# Fitting a nanobody to the strands of an acetyltransferase

A protein surface that mixes acidic side chains, exposed strand backbone and hydrophobic groups poses an awkward problem: a binder has to cover the greasy parts while replacing the water it strips from the polar ones. Here that surface belonged to ribosomal protein S18-alanine N-acetyltransferase from an Acidimicrobiia bacterium, and the binder was a 114-residue nanobody. All structures and binding effects described here came from computation rather than experiment.

Target sequence: MAAPAVTVEIRPLTADDLDAVLAVEETSFVEPWSAGLFTAELAQPSRAYVAAIEDGRLCGYGGLMIVGEEATIVTLAVAPGRRQRGIASRLMVALIDQARARAVRHLTLEVRESNEAARLLYEKFGFEEAGVRKGYYRTEDAVVMWAVDIDSVDYERTVQAIRQEAT

Starting nanobody: QVQLVESGGGLVQAEGSLRLSCLVSGDVPSTYTMGWYRQAPGKQREFVARIGIGGTLNYADSVRGRFTISKDNSKKTLYLQMGSLQPEDTAVYYCRLLSDGIYWGQGTQVTVSS

Folding the sequences together gives this model.
Amino acid sequence: MAAPAVTVEIRPLTADDLDAVLAVEETSFVEPWSAGLFTAELAQPSRAYVAAIEDGRLCGYGGLMIVGEEATIVTLAVAPGRRQRGIASRLMVALIDQARARAVRHLTLEVRESNEAARLLYEKFGFEEAGVRKGYYRTEDAVVMWAVDIDSVDYERTVQAIRQEAT
Amino acid sequence: QVQLVESGGGLVQAEGSLRLSCLVSGDVPSTYTMGWYRQAPGKQREFVARIGIGGTLNYADSVRGRFTISKDNSKKTLYLQMGSLQPEDTAVYYCRLLSDGIYWGQGTQVTVSS
């Protein structure tokens, strides 16, 4: 069955989601974030976090840190076994919508050089590789990527095409 | 503190050519990408062309086949060769550098008369 066969809800992430977020963190990252870190993040007005819910269960999340007209995607995760079903794309659309609603014009992120799947996802959303931060991760370099002028008509067309693909 | 200075703009007849230059100076990052954007009066700034990591070239559909982006690393200069210019190409053209931040030049005016 072609994705999306099952309805995925995207909504704001709240403190009630923390146990589920931490479970995904432990299976998704070598250095998972702590409950304390997530709690601090959710308290910051400069942050915007979203959750992906499938069949009443959290299956992914993502977060932004917004500074002026720029924002950083600080995390993006999908639960194992739920990947390659368009959930990451839905989370990206929601983060971009949040950024645009807050007058963000440029998005940036860091991604492991070896993470080809994530880099391809970001390229689909108009991110371009801008540089490398050597040793940013303990075991490898980070690629810095930017999506410039996310408030443009051309960028809106890109996101709209992806949004229609996900429905 | 990266500095970007565009030059080469001016008035040109339709079907004519211009070459824009962007000199990169100051505290230049070890890795970066560059591109050209433009903004016509009353419109949003739009992408024109870029050179990505590894030298990959990308063009807006409206300029593909007419414009050529290139760079000379020894002169720290980005170029935009613009051919078959039309009045719709009239805009301020900006050089942009991406690295740990986004850096813009001051812009150079290109005006294409019919």
């Amino acid at each position: 069955m072609a994705a999306p066969a099952v309805t995925v809800e995207i909504r704001p992430l709240t403190a009630d989601d923390l146990d589920a977020v931490l479970a995904v963190e432990e299976t998704s990252f070598v250095e998972p974030w702590s409950a304390g870190l997530f709690t601090a993040e959710l308290a910051q007005p400069s942050r915007a976090y979203v959750a992906a819910i499938e069949d009443g269960r959290l299956c992914g999340y993502g977060g932004l840190m917004i500074v002026g007209e720029e924002a950083t995607i600080v995390t993006l995760a999908v639960a194992p076994g739920r990947r390659q079903r368009g959930i990451a794309s839905r989370l990206m659309v929601a983060l971009i919508d949040q950024a645009r609603a807050r007058a963000v014009r440029h998005l940036t992120l860091e991604v492991r050089e070896s993470n080809e799947a994530a880099r391809l996802l970001y390229e689909k959303f108009g991110f371009e590789e801008a540089g490398v931060r050597k040793g940013y991760y303990r075991t490898e370099d980070a690629v810095v990527m930017w999506a410039v002028d996310i408030d443009s008509v051309d960028y809106e067309r890109t996101v709209q095409a992806i949004r229609q693909e996900a429905t | 503190q990266v500095q970007l200075v565009e030059s080469g703009g001016g008035l040109v007849q339709a079907e004519g050519s211009l070459r824009l230059s962007c000199l990169v100076s100051g505290d230049v990052p070890s890795t970066y990408t560059m591109g050209w954007y433009r903004q016509a009066p009353g419109k949003q700034r739009e992408f024109v062309a870029r050179i990505g990591i590894g030298g990959t070239l990308n063009y807006a559909d409206s300029v593909r086949g007419r414009f050529t982006i290139s760079k000379d690393n020894s002169k720290k200069t980005l170029y935009l060769q613009m051919g078959s210019l039309q009045p719709e190409d009239t805009a301020v053209y900006y050089c942009r550098l991406l690295s740990d931040g986004i850096y813009w030049g001051q812009g150079t005016q290109v005006t294409v008369s019919s």

Numbering is sequential along each chain and follows no antibody scheme. Each variant was built on the running best and compared with it.

## CDR1 and CDR3 against the strands

T33W, in CDR1, weakened predicted binding. The nanobody's Thr33 had packed on target Ala130, and with tryptophan there the complex could not be placed reliably. An indole was probably too bulky for a position so close to the strand.

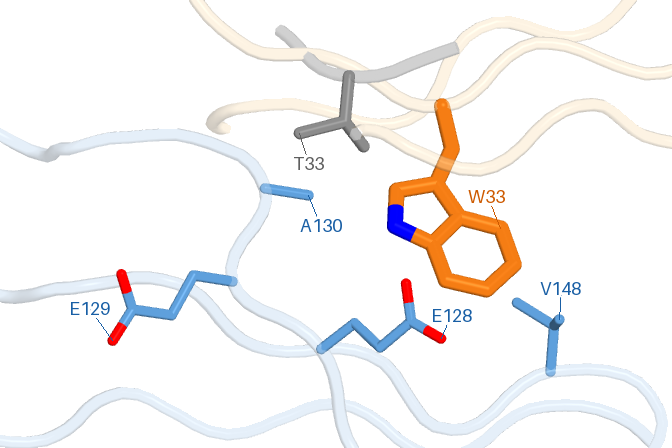
T33W is shown with the old side chain in gray, the new one in orange, and target Glu128, Glu129, Ala130 and Val148 in blue. Here and below, any dashes link polar atoms that lie close in one sampled model; some don't hold up in repeat predictions, and the text doesn't count them.

With I102A, in CDR3, predicted binding was also weaker. Ile102 had rested against the rings of target His106 and Trp146, whereas the alanine variant had no dependable pose. A lone methyl group likely covered too little of those rings.

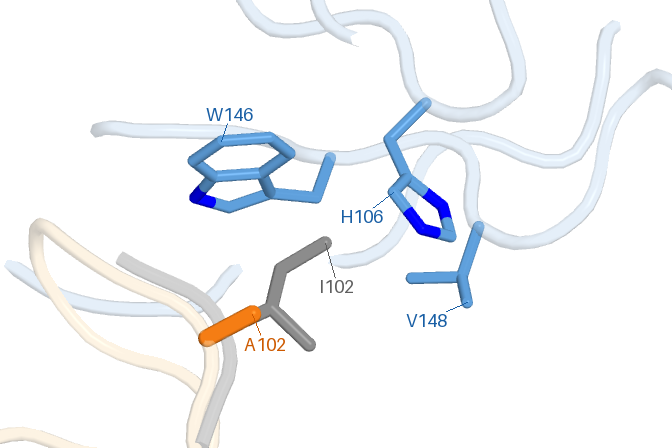
I102A is overlaid on the earlier design's pose, beside target His106, Trp146 and Val148.

S99L+I102Y gave weaker predicted binding. In CDR3, Ser99 had made a backbone hydrogen bond to target Trp146, which Ile102 also touched. The variant's binding geometry was uncertain, so crowding around the tryptophan was only a guess, and neither mutation could be blamed alone.

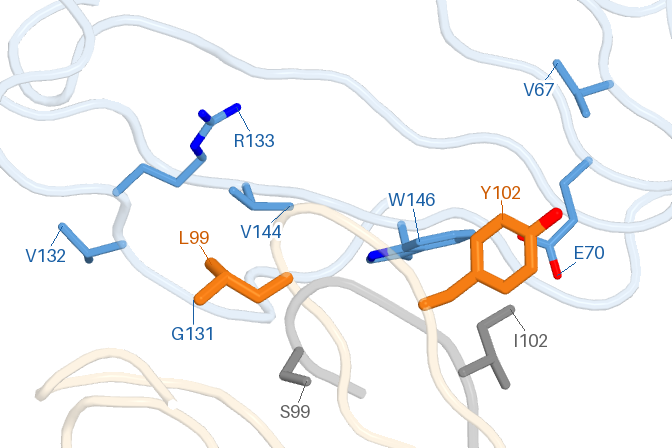
S99L+I102Y is shown with target residues including Arg133, Val144 and Trp146.

## CDR2 and its surroundings

G54Y strengthened predicted binding and became the running best. Gly54 in CDR2 had made no lasting contact, while tyrosine reached a target loop and hydrogen-bonded to Glu113. The added reach apparently outweighed the loss of a hydrogen bond from framework Gln44 to the backbone of target Val153.

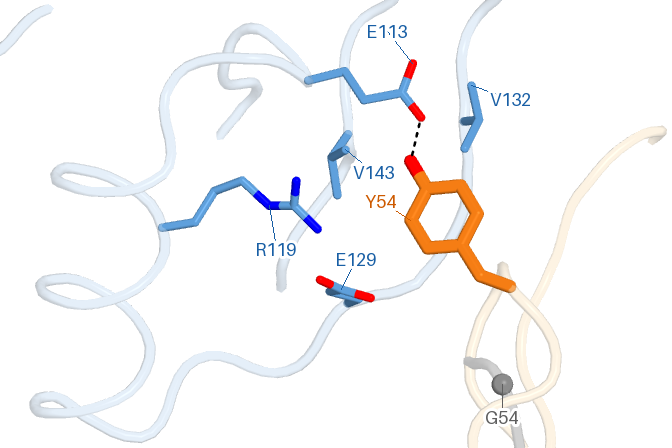
G54Y is shown with target Glu113, Arg119, Glu129, Val132 and Val143.

Next door, I53L made predicted binding stronger and was carried forward too. Isoleucine had packed on target Glu129, Ala130 and Gly131, and leucine exchanged the Ala130 contact for Val132. The two side chains are the same size, so moving the branch point outward probably improved the fit along the strand.

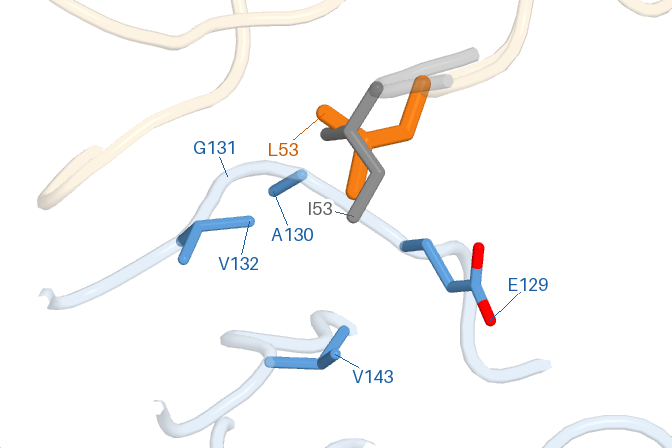
I53L is shown along target Glu129, Ala130, Gly131 and Val132.

Predicted binding became weaker with R50L+G101A. Arg50 in CDR2 had packed on target Glu128 and formed a salt bridge with it, but leucine only grazed that residue. CDR3 position 101 brushed target Trp146 as either glycine or alanine. The lost charge pair was the likelier cause, though it was not tested separately.

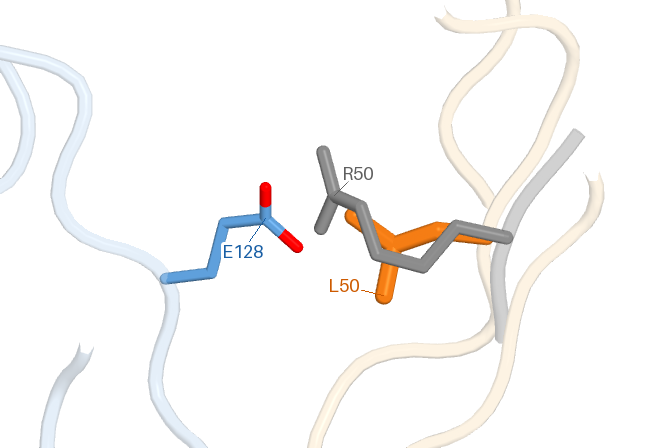
R50L is shown beside target Glu128.

## CDR3 around the target's tryptophan, with CDR1 alongside

T31N+I102M weakened predicted binding. Thr31 in CDR1 had packed on target Gly131 and hydrogen-bonded to the Val132 backbone, while asparagine merely packed on Val132. Met102 kept isoleucine's contacts with target His106, Trp146 and Val148. Elsewhere, framework Tyr37 and Gln44 gained contacts, but the nanobody's Thr33 and Tyr54 lost hydrogen bonds and its Arg45 approached the like-charged target Arg105. Poorer polar pairing may have explained the result.

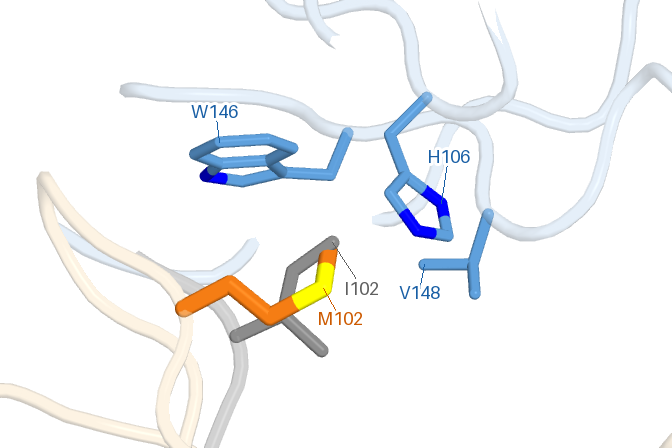
I102M is shown against target His106, Trp146 and Val148.

For R96N+L98V, predicted binding was much weaker. In CDR3, Arg96 had formed a salt bridge with target Glu128, and Leu98 had packed on Glu128, Ala130 and Trp146. No reliable pose remained. The pair removed a positive charge and shortened a hydrophobic side chain, and either change could have been costly.

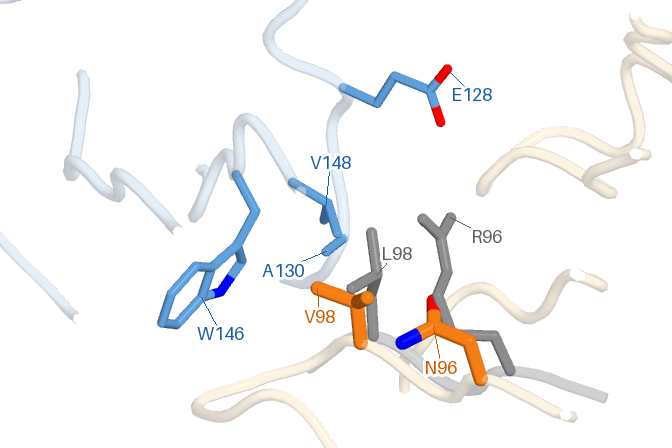
R96N+L98V is shown with target Glu128, Ala130, Trp146 and Val148.

D100L+I102T likewise made predicted binding far weaker. The nanobody's Asp100 had only skimmed target Arg133 and Trp146, while Ile102 had covered His106, Trp146 and Val148. The new complex was too uncertain to read. Putting leucine near a charge and a small polar residue on a hydrophobic patch plausibly mismatched both surfaces.

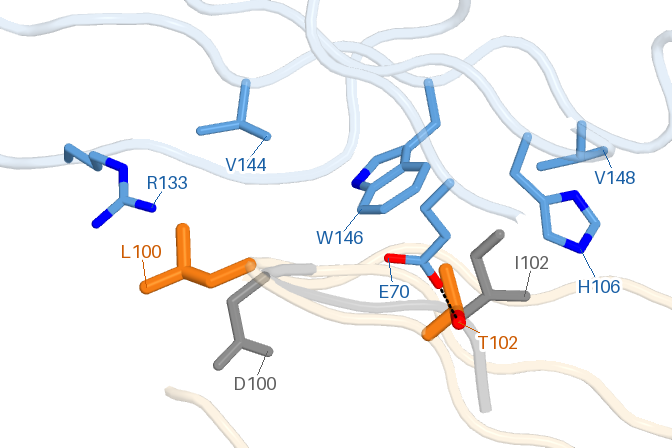
D100L+I102T is shown with target residues including His106, Arg133, Trp146 and Val148.

T33S+D100E produced stronger predicted binding, and both mutations joined the running best. Ser33 kept threonine's packing and backbone-to-backbone hydrogen bond with target Ala130, but hydrogen-bonded to Glu128 instead of the Glu129 backbone. Glu100, a methylene longer than aspartate, packed on target Arg133 and formed a salt bridge with it. Either mutation could have supplied the gain. Meanwhile, framework Tyr37 picked up target Val148 and Gln44 regained its bond to Val153, although Tyr54 lost its bond to target Glu113 and Arg45 moved near target Arg105.

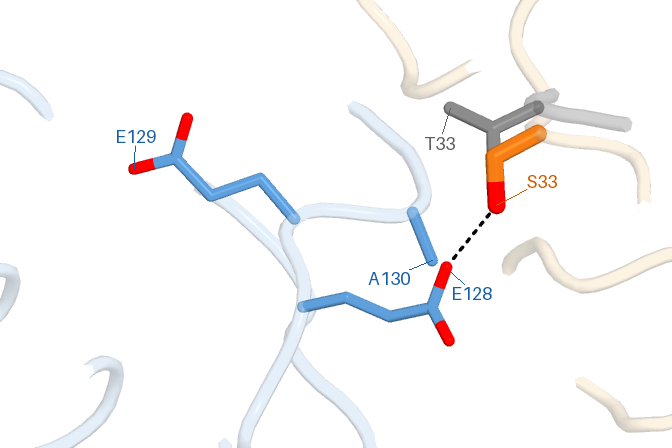
T33S is shown beside target Glu128, Glu129 and Ala130.

L98Y left predicted binding much weaker. The nanobody's Leu98 had nestled among target Glu128, Ala130, Trp146 and Val148, and the tyrosine variant found no convincing placement. That space probably could not accept a long, rigid ring.

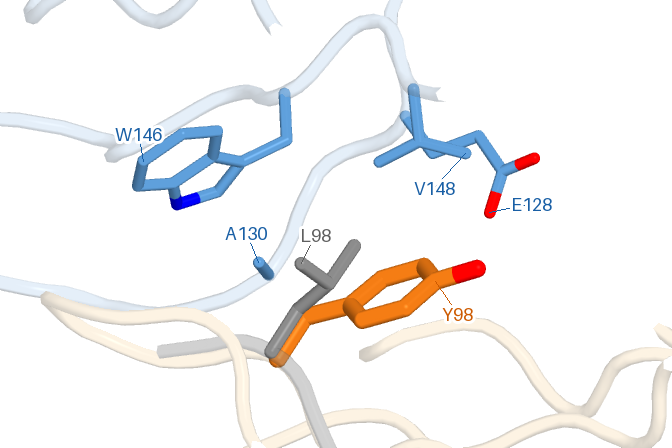
L98Y is shown among target Glu128, Ala130, Trp146 and Val148.

## Along the target strand from Glu128 to Val132

With L53V, predicted binding was weaker. Valine kept leucine's packing on target Glu129 and Ala130 but no longer reached Gly131. The nanobody's Tyr54 gained a hydrogen bond to Glu129, yet its Ser33 lost the backbone pairing with Ala130. Like the earlier isoleucine, valine branches at the beta carbon, which seemed to suit this spot less well.

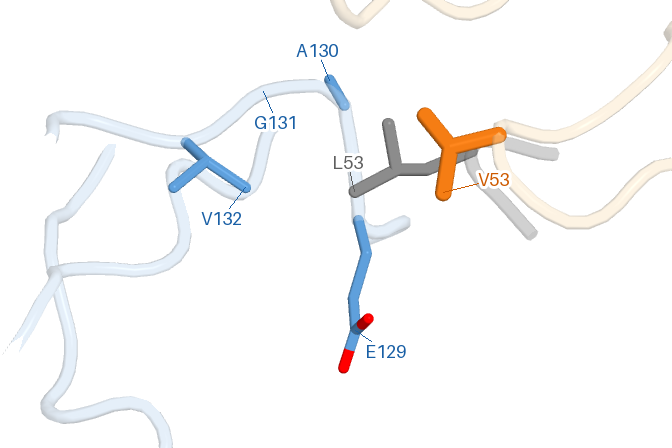
L53V is shown along target Glu129, Ala130, Gly131 and Val132.

Y32F left predicted binding essentially unchanged and was not kept. Either ring at this CDR1 position made only glancing contact with target Ala130, suggesting that the hydroxyl contributed little.

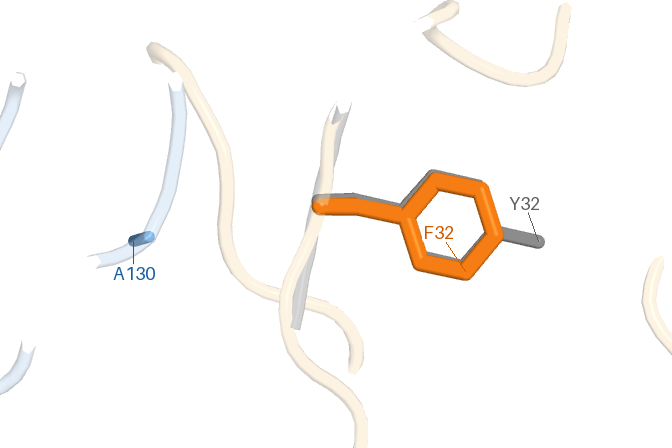
Y32F is shown near target Ala130.

Predicted binding was far weaker for Y54F+R96H. The nanobody's Tyr54 had packed on target Glu129 and its Arg96 had paired with Glu128, but the variant had no trustworthy pose. Histidine is shorter than arginine and mostly neutral, making the salt bridge the main suspect, although the missing tyrosine hydroxyl could also have mattered.

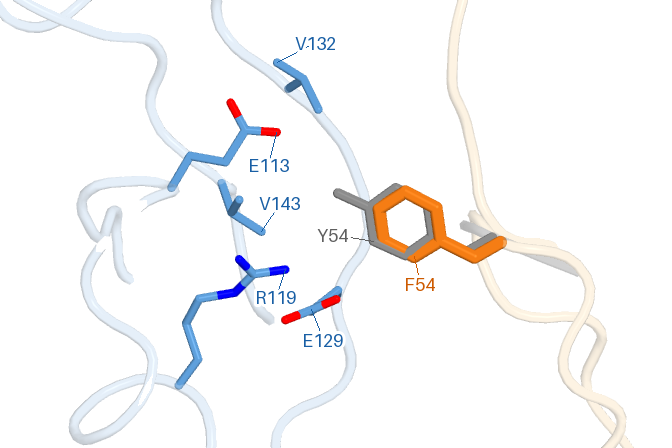
Y54F is overlaid on the earlier design's pose, with target residues including Glu113, Arg119 and Glu129.

T31Q weakened predicted binding. Like asparagine before it, glutamine packed on target Val132 without threonine's hydrogen bond to that backbone or its Gly131 contact. The nanobody also lost Ser33's backbone bond to Ala130 and Tyr54's packing on Glu129. Threonine's short reach may have helped seat both loops against the strand.

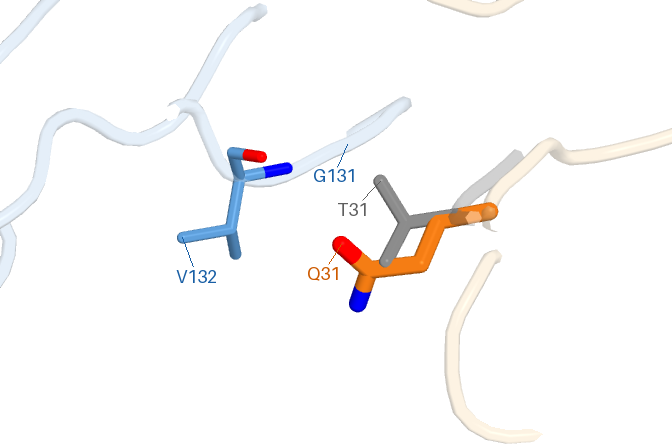
T31Q is shown beside target Gly131 and Val132.

Y54L made predicted binding much weaker. Tyrosine had lain against target Glu129, whereas leucine held no steady contact, perhaps for want of a long, flat ring. That lost contact alone did not readily explain the size of the drop.

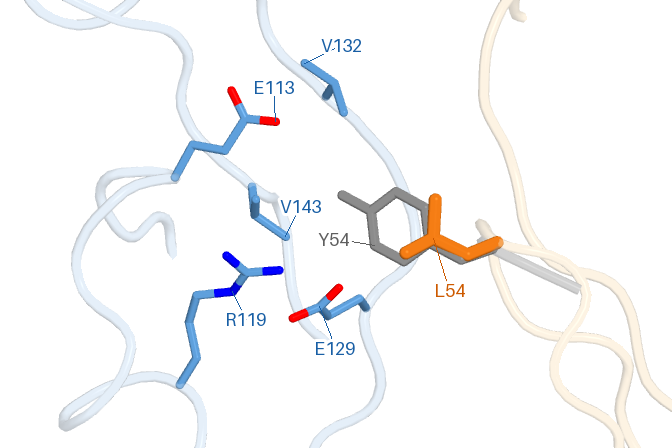
Y54L is shown with target Glu113, Arg119, Glu129, Val132 and Val143.

## The middle of CDR3

After S99T, predicted binding was about the same, so the running best kept serine. Both residues made the backbone hydrogen bond to target Trp146, which an extra methyl group apparently did not disturb.

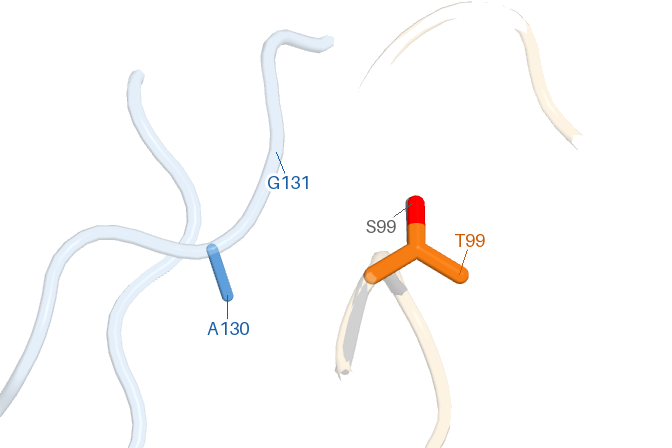
S99T is shown with target Ala130 and Gly131.

L98V on its own gave far weaker predicted binding. Leucine's packing on target Glu128, Ala130, Trp146 and Val148 gave way to an unresolved pose. Valine was probably too short where tyrosine had been too large. This mutation was thus enough for a large loss, so the earlier R96N+L98V result could not establish the importance of Arg96.

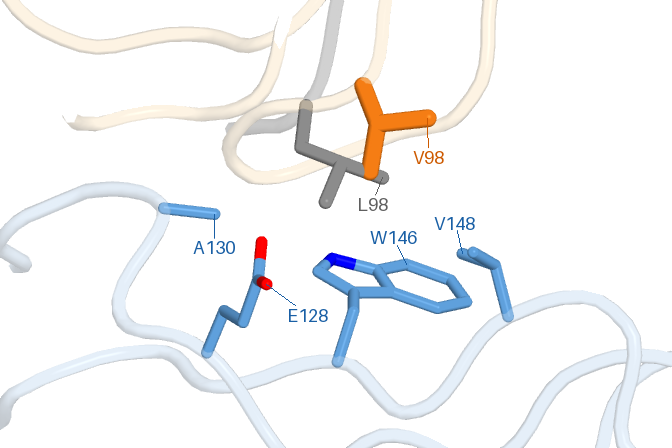
L98V is shown among target Glu128, Ala130, Trp146 and Val148.

## The whole interface

The best design carried T33S+I53L+G54Y+D100E. Its predicted binding was much stronger than the starting nanobody's, and its modelled interface was moderately confident.

Final nanobody: QVQLVESGGGLVQAEGSLRLSCLVSGDVPSTYSMGWYRQAPGKQREFVARIGLYGTLNYADSVRGRFTISKDNSKKTLYLQMGSLQPEDTAVYYCRLLSEGIYWGQGTQVTVSS

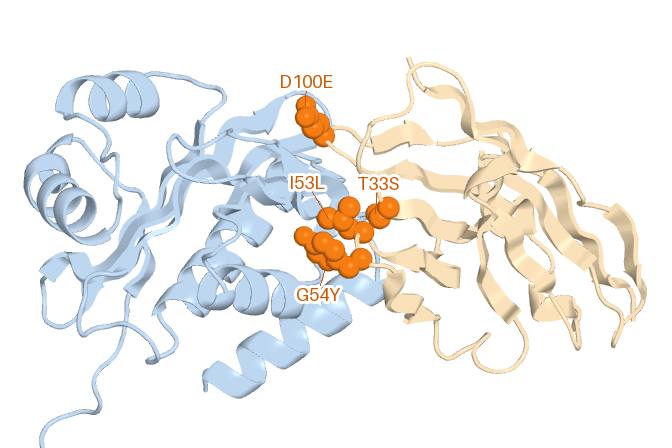
The final complex is shown with the target in pale blue, the nanobody in pale orange and the mutated side chains as orange spheres.

The predictions favored closely sized hydrophobic side chains around target Trp146 and Val148, namely leucine at nanobody position 98 and isoleucine at 102. Along target Glu128 to Val132, they favored small hydroxyl residues at nanobody positions 31 and 33, leucine at 53 and tyrosine at 54. They also favored complementary charges, with Arg50 and Arg96 facing target Glu128 and Glu100 reaching target Arg133, although the evidence for these, and for serine over threonine at 33, came only from paired mutations.

Conservative swaps at nanobody positions 32 and 99 made little predicted difference. The predictions argued against bulk at 33, a smaller or larger residue at 98, trimming 102, amides at 31, beta branching at 53, leucine at 54, and probably the removal of either arginine facing the target's Glu128.